The target is the twin-arginine translocation pathway signal protein from an unclassified Roseateles.

Target sequence: MQRRTLMKLGLGSGLLLALAGLGLRGVEPGLQTPADGPVRQSPRSRALMGAIALAVLDSAWPADAAQRSHALQAHLDLVDGAIAGFPPAMQAELGQLLTVLSSAAGRRGLAGLASDWSEAEIPAVQAALQSMRDSRLSLREQAYQALRDLHCAVFFSAPQHWSLMGYPGPHSFE

Starting minibinder: MSLIEELKEIAKENKKWLEGGDEELMEEFEEFKKENGISDDDDEDESIFEFVLFVFLGIHPPNRQ

Backbone model:
């Protein structure tokens, strides 16, 4: 993950730090810390991140539904691994973003998505992401860039996907 | 544009979705109002902005309870 991309998660001064302790009652945190494990995505975050990954990397996923589901779960596990390696401040920033996106107010106001993340069709999620990318609100555009960059960095960090980038490998003779 | 100004724009967008009858958003907003002692007599636009501040920043409005 590029340091510049992680800095974009700082959606204005103090935003993510205000939610780091999650004083919000009844709100599932976007990231959670198991008693005996590293920080990882909450179940609601995995659902929304799965929808985003499918939309961002649309043509890269297997066409077969069972193979795609398996590949997606493996990808989301790698996302957990990446998050576990983030500095605490970056974990807090991402956690706040995921918490907001999991709410109806954030899903509507930040992402512009009408359907719940787990029920949304890929074209609807793609349209929401494009609306964030093209928004004059820097909060929406920065959230888009952070999500896109994270998923792309994680996905293409896996060697089995290097052929999709047109990269033959470090020692290709072909 | 400042973060607060952007959140005001997001509140306007959420108002449009509420007026359009979004059930999940309405349920979250009504729960927020109930927990904070906000009634139908309060300014709706201010209440929606306070709701967005709560969701995005964790800022609680002045409690009337």
């Amino acid at each position: 993950m590029q340091r510049r991309t992680l800095m974009k998660l700082g959606l204005g001064s103090g935003l993510l730090l205000a939610l780091a302790g999650l004083g919000l009652r009844g709100v599932e945190p976007g990231l959670q810390t198991p008693a005996d494990g590293p920080v990882r995505q909450s179940p609601r975050s995995r659902a929304l991140m799965g929808a985003i990954a499918l939309a961002v990397l649309d043509s890269a996923w297997p066409a077969d539904a069972a193979q795609r589901s398996h590949a997606l779960q493996a990808h989301l596990d790698l996302v957990d691994g990446a998050i576990a390696g983030f500095p605490p401040a970056m974990q807090a920033e991402l956690g706040q973003l995921l918490t907001v996106l999991s709410s109806a107010a954030g899903r509507r106001g930040l992402a512009g998505l009408a359907s719940d993340w787990s029920e949304a069709e890929i074209p609807a999620v793609q349209a929401a992401l494009q609306s964030m990318r093209d928004s004059r609100l820097s909060l929406r555009e920065q959230a888009y860039q952070a999500l896109r960059d994270l998923h792309c960095a994680v996905f293409f960090s896996a060697p089995q996907h290097w052929s999709l980038m047109g990269y033959p490998g470090p020692h290709s003779f072909e | 544009m400042s973060l607060i100004e952007e959140l005001k724009e997001i509140a306007k967008e959420n108002k449009k979705w509420l007026e359009g009858g979004d059930e999940e958003l309405m349920e979250e907003f009504e729960e927020f109002k109930k927990e904070n002692g906000i009634s139908d007599d309060d300014d709706e636009d201010e209440s929606i902005f306070e709701f967005v501040l709560f969701v995005f920043l964790g800022i609680h409005p002045p409690n009337r309870q």

All structures and binding effects here are computed predictions that still await experimental testing.

## Variant 1: Glu30 and Phe54

Changing the binder's Glu30 to Gln and Phe54 to His is likely an improvement in binding. Position 30, in helix 2, makes no lasting contact either way, and His54, in helix 3, gives up the packing of Phe54 against target Leu24. The gain may be indirect: the binder's Glu24 and Leu25 now engage target Arg108, and Glu24 escapes the like charge of target Asp116. Neither substitution can be credited alone, and both enter the current lead.

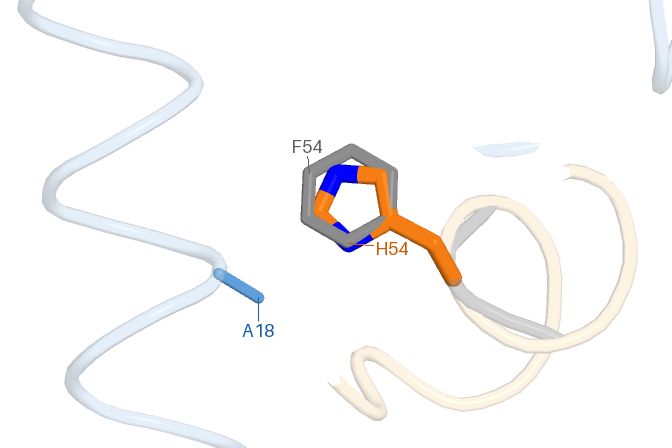
Phe54 to His near target Ala18, with the old binder overlaid on the new pose; the old side chain is gray, the new one orange and the target blue. Throughout, dashed lines are the polar contacts of just the one model drawn; a bond that most other predictions lack is treated as absent in the text.

## Variant 2: Glu9, Ile10 and Glu31

The model suggests that Glu9 to Leu, Ile10 to Phe and Glu31 to Phe leave affinity far lower, with no reliable binding arrangement. In the current lead, Glu9 lies against target Leu137, Ile10 against target Gly109, and Glu31 pairs with target Arg25. A phenyl ring might crowd the close approach to that glycine, though any of the substitutions could be responsible.

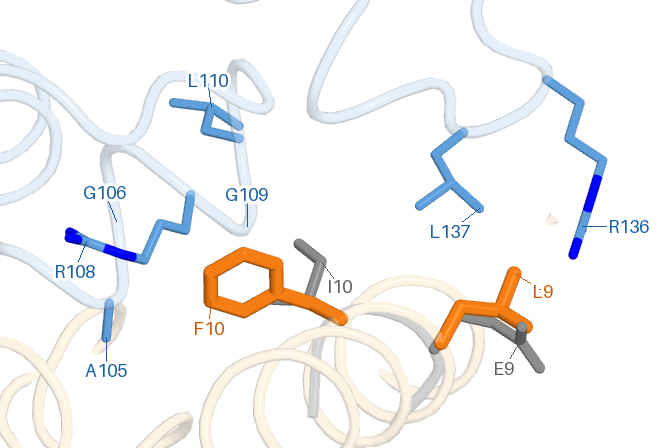
Ile10 to Phe and Glu9 to Leu, overlaid on the earlier pose near target Gly109, Arg136 and Leu137.

## Variant 3: Glu24 and Leu57

Glu24 to Asp with Leu57 to Lys is thought to leave the binder much less able to bind. Glu24 reaches target Ala104, Arg107 and Arg108. The shorter Asp keeps only the Arg107 salt bridge and sits near the target's negative Asp116. Lys57 loses a glancing contact with target Gln96, and the binder shifts. Reach may matter as much as charge at position 24, but the lysine could share the blame.

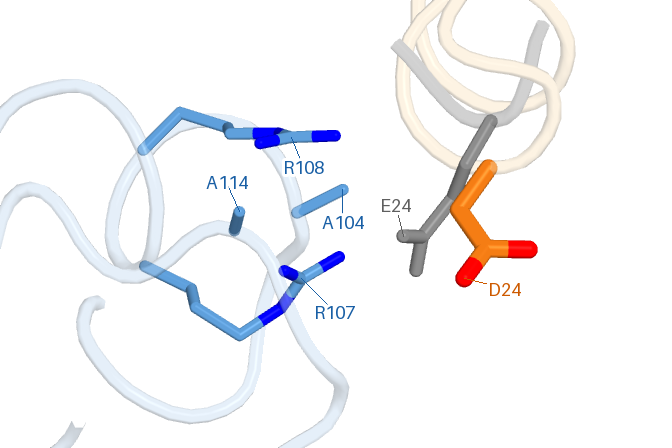
Glu24 to Asp, with target Ala104, Arg107, Arg108 and Ala114.

## Variant 4: Ile10, Glu31 and Val55

Ile10 to Met, Glu31 to Gln and Val55 to Leu together weaken predicted affinity sharply, and no dependable pose emerges. Ile10 and Val55 ordinarily rest on target Gly109 and Ala105, small residues that may leave little room for reshaped partners. Gln31 also lacks the charge to pair with target Arg25. These effects cannot be separated.

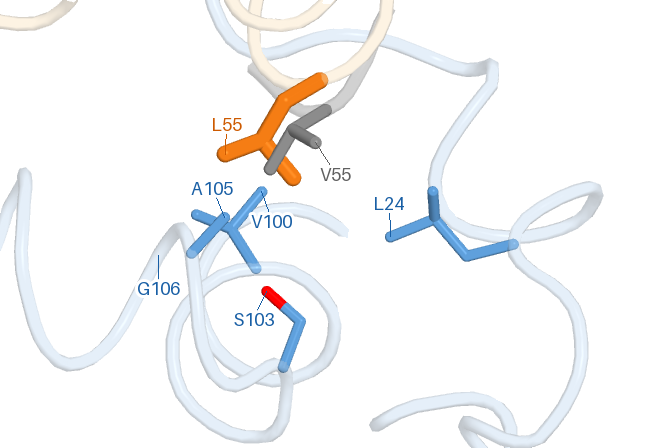
Val55 to Leu, with target Val100, Ser103, Ala105 and Gly106.

## Variant 5: Glu6 and Glu35

Glu6 to Asp with Glu35 to Met is likely a setback for binding. In helix 1, Asp6 still hydrogen-bonds to the backbone of target Ser138 and Leu139, but loses the bond to the serine side chain. Met35 gives up the salt bridge and packing with target Arg25, and the binder's Glu24 and Leu25 release target Arg108. Any of these losses could contribute.

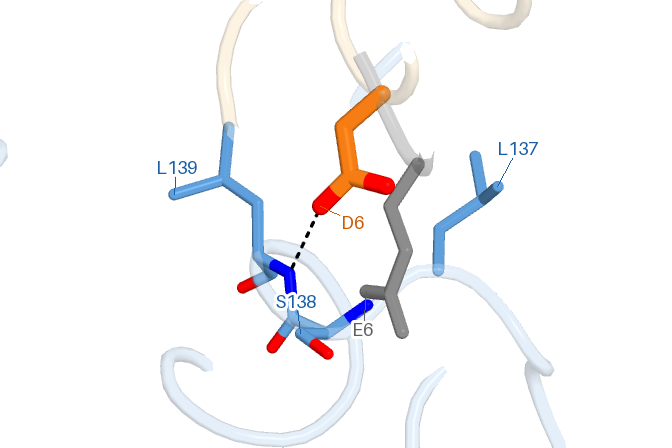
Glu6 to Asp, with target Leu137, Ser138 and Leu139.

## Variant 6: Asn63

The model suggests that Asn63 to Leu leaves affinity lower than before. Neither side chain, in the binder's C-terminal tail, holds a contact with the target, so the interface offers no explanation.

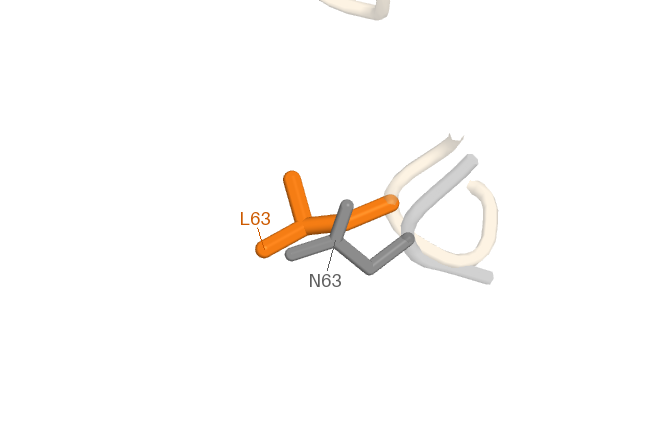
Asn63 to Leu, with the old binder overlaid on the new pose and no target residue close enough to show.

## Variant 7: Trp17

The Trp17 to Glu variant is thought to be less able to bind. The indole in helix 1 covers target Arg108, Gly112 and Ala114, whereas Glu17 touches only the arginine, forming a salt bridge. The binder shifts, and its Glu24 and Leu25 lose their hold on that arginine. The new charge pair seems a poor trade for a broad aromatic surface.

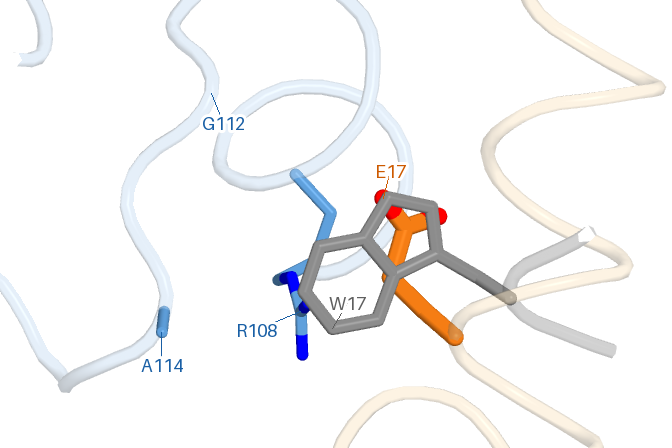
Trp17 to Glu, with target Arg108, Gly112 and Ala114.

## Variant 8: Asn14

Asn14 to Leu improves predicted affinity. This helix 1 position gives up a hydrogen bond to the backbone of target Ala105, but leucine keeps the packing there and extends it to target Arg108. The binder's Glu28 also picks up a bond to the Ala105 backbone. A nonpolar side chain probably suits the alanine methyl and the arginine's aliphatic stem better than an amide does. Leu14 joins the current lead.

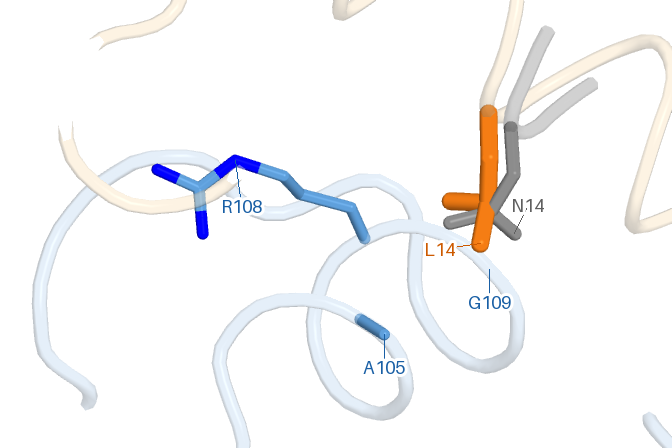
Asn14 to Leu, with target Ala105, Arg108 and Gly109.

## Variant 9: Glu31

Glu31 to Arg is likely a wash for binding. In the current lead, this helix 2 glutamate only brushes target Arg25, and the arginine replacing it finds no lasting partner. With so little contact, even a charge reversal appears tolerable. Glu31 stays.

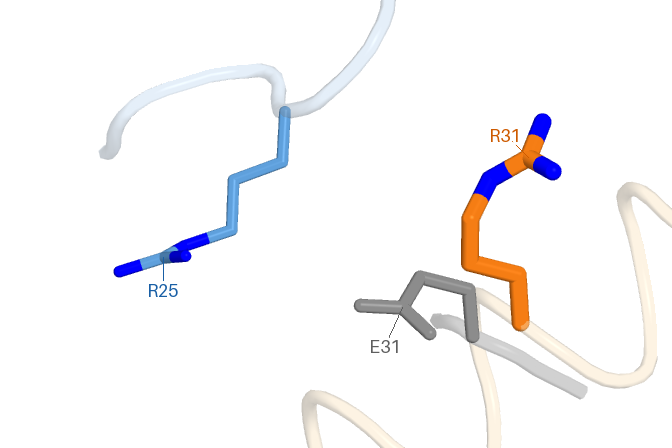
Glu31 to Arg, with target Arg25.

## Variant 10: Leu25 and Glu31

The model suggests that Leu25 to Lys with Glu31 to Leu leaves affinity far lower. Leu25 nestles against target Ala104, Ala105 and Arg108, while Lys25 holds none of them. The binder shifts, and helix 1 loses contacts too. Position 31 contributes little contact either way, so I suspect the positive charge placed on a nonpolar patch beside an arginine, although it is not tested alone.

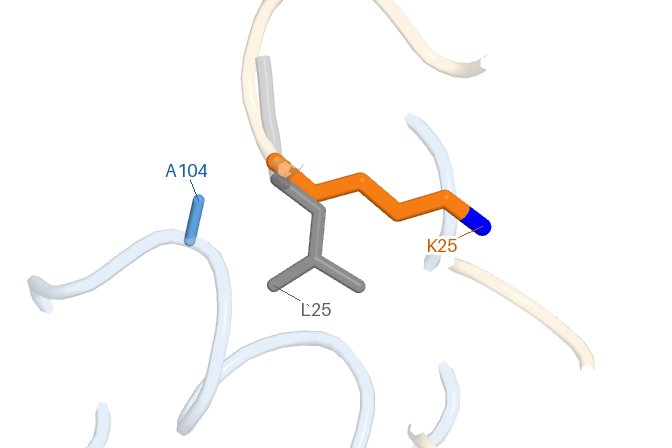
Leu25 to Lys near target Ala104, with the old binder overlaid on the new pose.

## Variant 11: Val55

The Val55 to Ile variant is thought to bind about as well as the current lead. Isoleucine preserves the beta branch and the helix 3 contact with target Ala105, and also reaches target Ser103. The extra carbon seems to fit without adding much, and Val55 is retained.

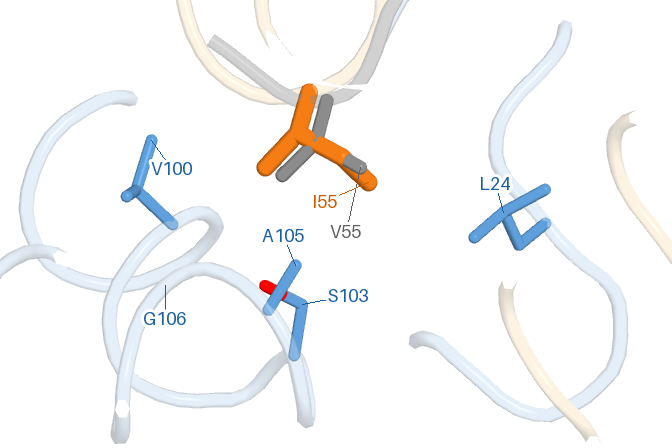
Val55 to Ile, with target Val100, Ser103, Ala105 and Gly106.

## Variant 12: Ile10 and Leu57

Ile10 to Ala with Leu57 to Phe greatly weakens predicted affinity, leaving no trustworthy pose. Leu57 only grazes target Leu16, while Ile10 covers target Gly109, which alanine may be too small to do. Every variant altering Ile10 so far has lost its pose, though always with other substitutions present.

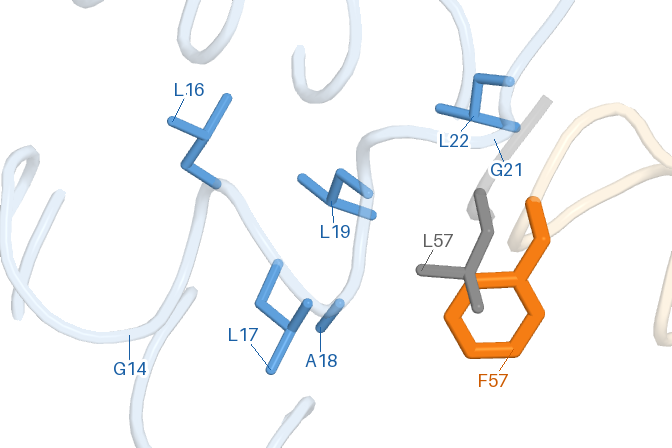
Leu57 to Phe, with target Leu16, Leu19 and Leu22.

## Variant 13: Glu9 and Leu57

Glu9 to Phe with Leu57 to Phe is likely a setback for binding. Phe9 still lies on target Leu137 but cannot form the salt bridge to target Arg136. Phe57 merely skims target Leu16 and Gln96, and its neighbour Phe56 loses target Gly106 and Leu139. Either substitution could be costly. A pose survives with Phe57 here, which points further toward Ala10 as the trouble in the previous variant.

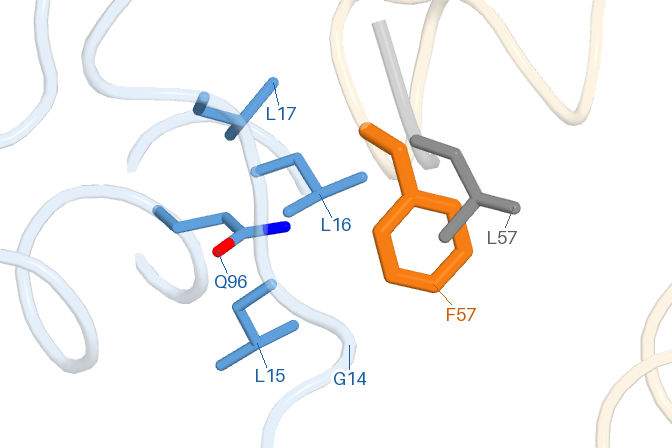
Leu57 to Phe, with target Leu15, Leu16 and Gln96.

## Variant 14: Lys16, Glu31 and His60

The model suggests that Lys16 to Thr, Glu31 to Arg and His60 to Pro leave affinity higher than before. None of the new side chains holds a target contact, and Pro60, in the tail, gives up packing on target Leu22. The gains lie in helix 1, where Ile10 reaches target Leu137 and Glu13 pairs with target Arg140. Arg31 alone was neutral, so the other substitutions or the combination may act indirectly. All three enter the current lead.

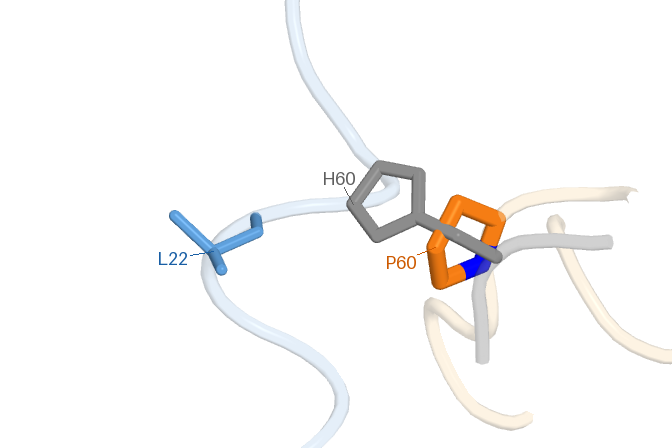
His60 to Pro, with target Leu22.

## Variant 15: Glu13

The Glu13 to Asp variant is thought to leave the binder just as able to bind. The shorter side chain loses the salt bridge to target Arg140, so that pairing probably contributes little. Glu13 stays.

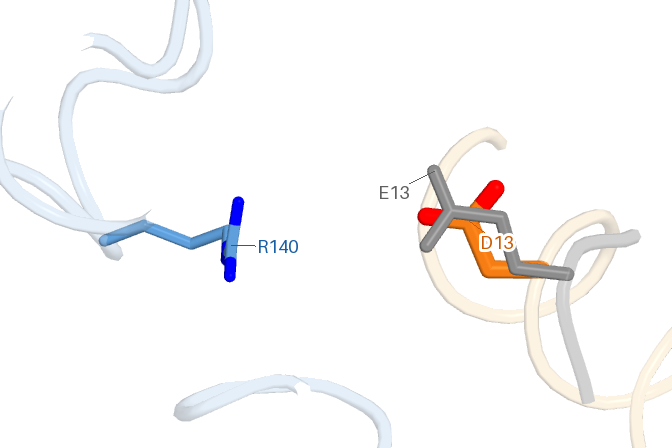
Glu13 to Asp, with target Arg140.

## Variant 16: Leu3, Glu13 and Phe51

Leu3 to Ala, Glu13 to Ile and Phe51 to Tyr leave predicted affinity about as it is. Ala3 no longer reaches target Leu139, and Ile13 trades the salt bridge with target Arg140 for light contact with target Arg108, Gly109 and Leu137. Tyr51 rests on target Ala105 as Phe51 did. These positions look tolerant, although gains and losses could be cancelling. The current lead is unchanged.

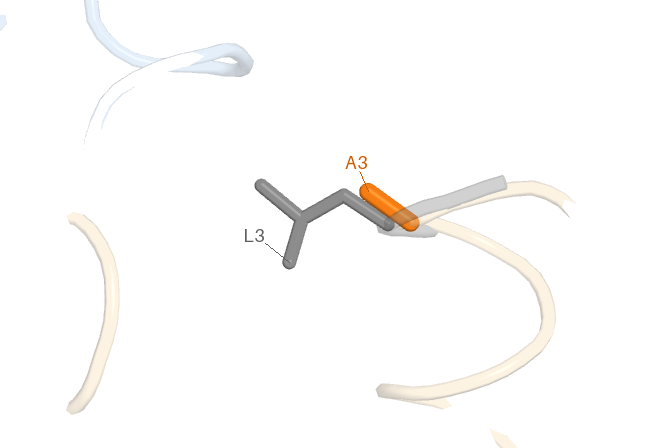
Leu3 to Ala, with the old binder overlaid on the new pose and no target residue close enough to show.

## Variant 17: Leu7 and Phe56

Leu7 to Arg with Phe56 to Ser is likely a major setback for binding, with no credible pose. Phe56, in helix 3, fills a hydrophobic site formed by target Val100, Gly106, Gly109, Leu110 and Leu139, which serine could hardly occupy. That is the more obvious suspect, but Leu7 lightly touches target Leu139, and a charge there could also disrupt the interface or the binder's fold.

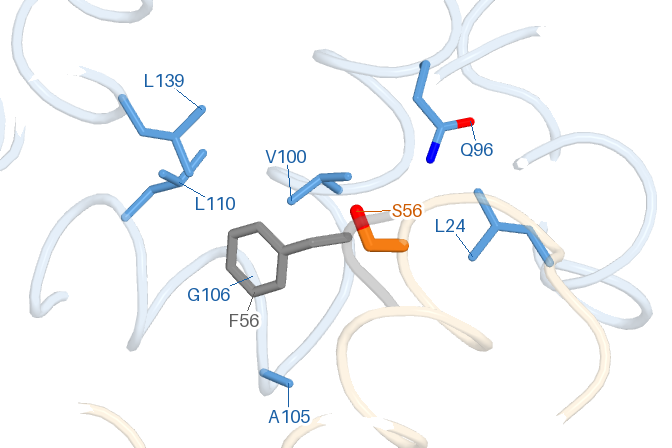
Phe56 to Ser, overlaid on the earlier pose near target Val100, Gly106, Leu110 and Leu139.

## Variant 18: Gly58

The model suggests that Gly58 to Leu leaves affinity lower. The glycine, just past helix 3, sits lightly against target Leu19 and Leu22, while leucine packs against target Leu19 and Gln96. Firmer contact does not explain a loss; perhaps the turn needs glycine's backbone freedom.

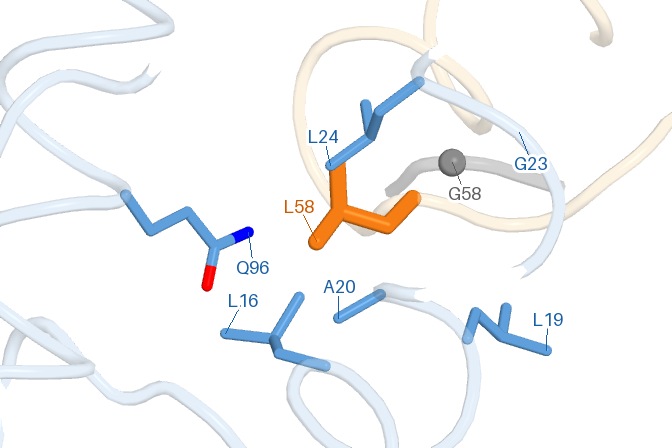
Gly58 to Leu, with target Leu16, Leu19 and Gln96.

## Variant 19: Glu9 and His54

Glu9 to Asp with His54 to Tyr is thought to leave binding much the same. Asp9 keeps its contact with target Leu137 but loses the salt bridge to target Arg136. Tyr54 replaces a faint touch on target Leu24 with a hydrogen bond to the backbone of target Gly23. The changes may offset each other or both be minor, and neither is kept.

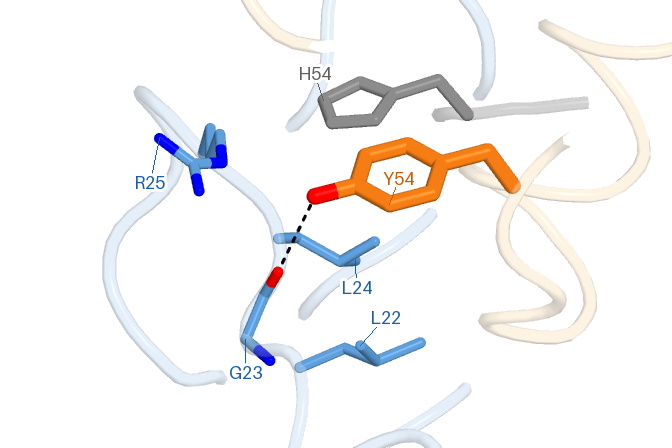
His54 to Tyr, with target Leu22, Gly23, Leu24 and Arg25.

## What the target wants

The best design overall is variant 14, which carries Leu14, Thr16, Gln30, Arg31, His54 and Pro60. It has a confidently modelled interface and is predicted to bind far better than the starting binder.

Final sequence: MSLIEELKEIAKELKTWLEGGDEELMEEFQRFKKENGISDDDDEDESIFEFVLHVFLGIPPPNRQ

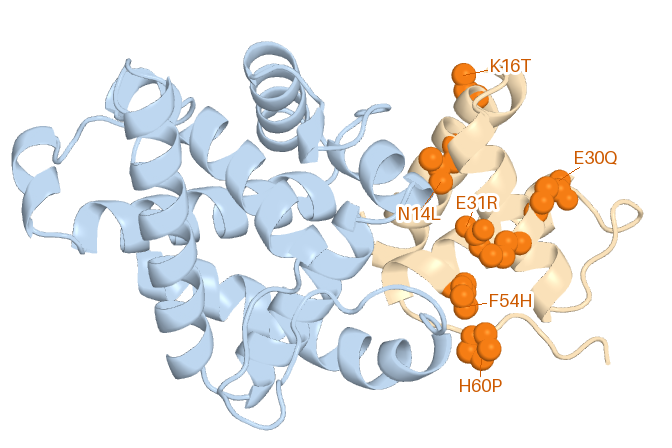
The final complex, with the target pale blue, the binder pale orange and side chains that differ from the start as orange spheres.

The predictions favor nonpolar cover for the target's small residues from Ala104 to Gly109 and for the stem of its Arg108. The binder supplies this through Ile10, Leu14, Trp17, Leu25, Phe51 and Val55, with Phe56 in the adjoining hydrophobic site. Single substitutions directly support Leu14 and Trp17 and allow Ile at 55, while the case for Ile10, Leu25 and Phe56 rests on combined changes.

Around that core, the predictions favor keeping the binder's acids: Glu24 against target Arg107 and Arg108, Asp22 against target Arg108, Glu28 on the backbone of target Ala104 and Ala105, and Glu6 at target Ser138 and Leu139. Salt bridges to target Arg136 and Arg140 appear more dispensable.

The changes to avoid, on these predictions, are charged or small polar residues in the nonpolar core and leucine at binder positions 58 or 63. Shortening Glu6 or Glu24 also looks risky, although neither is tested alone.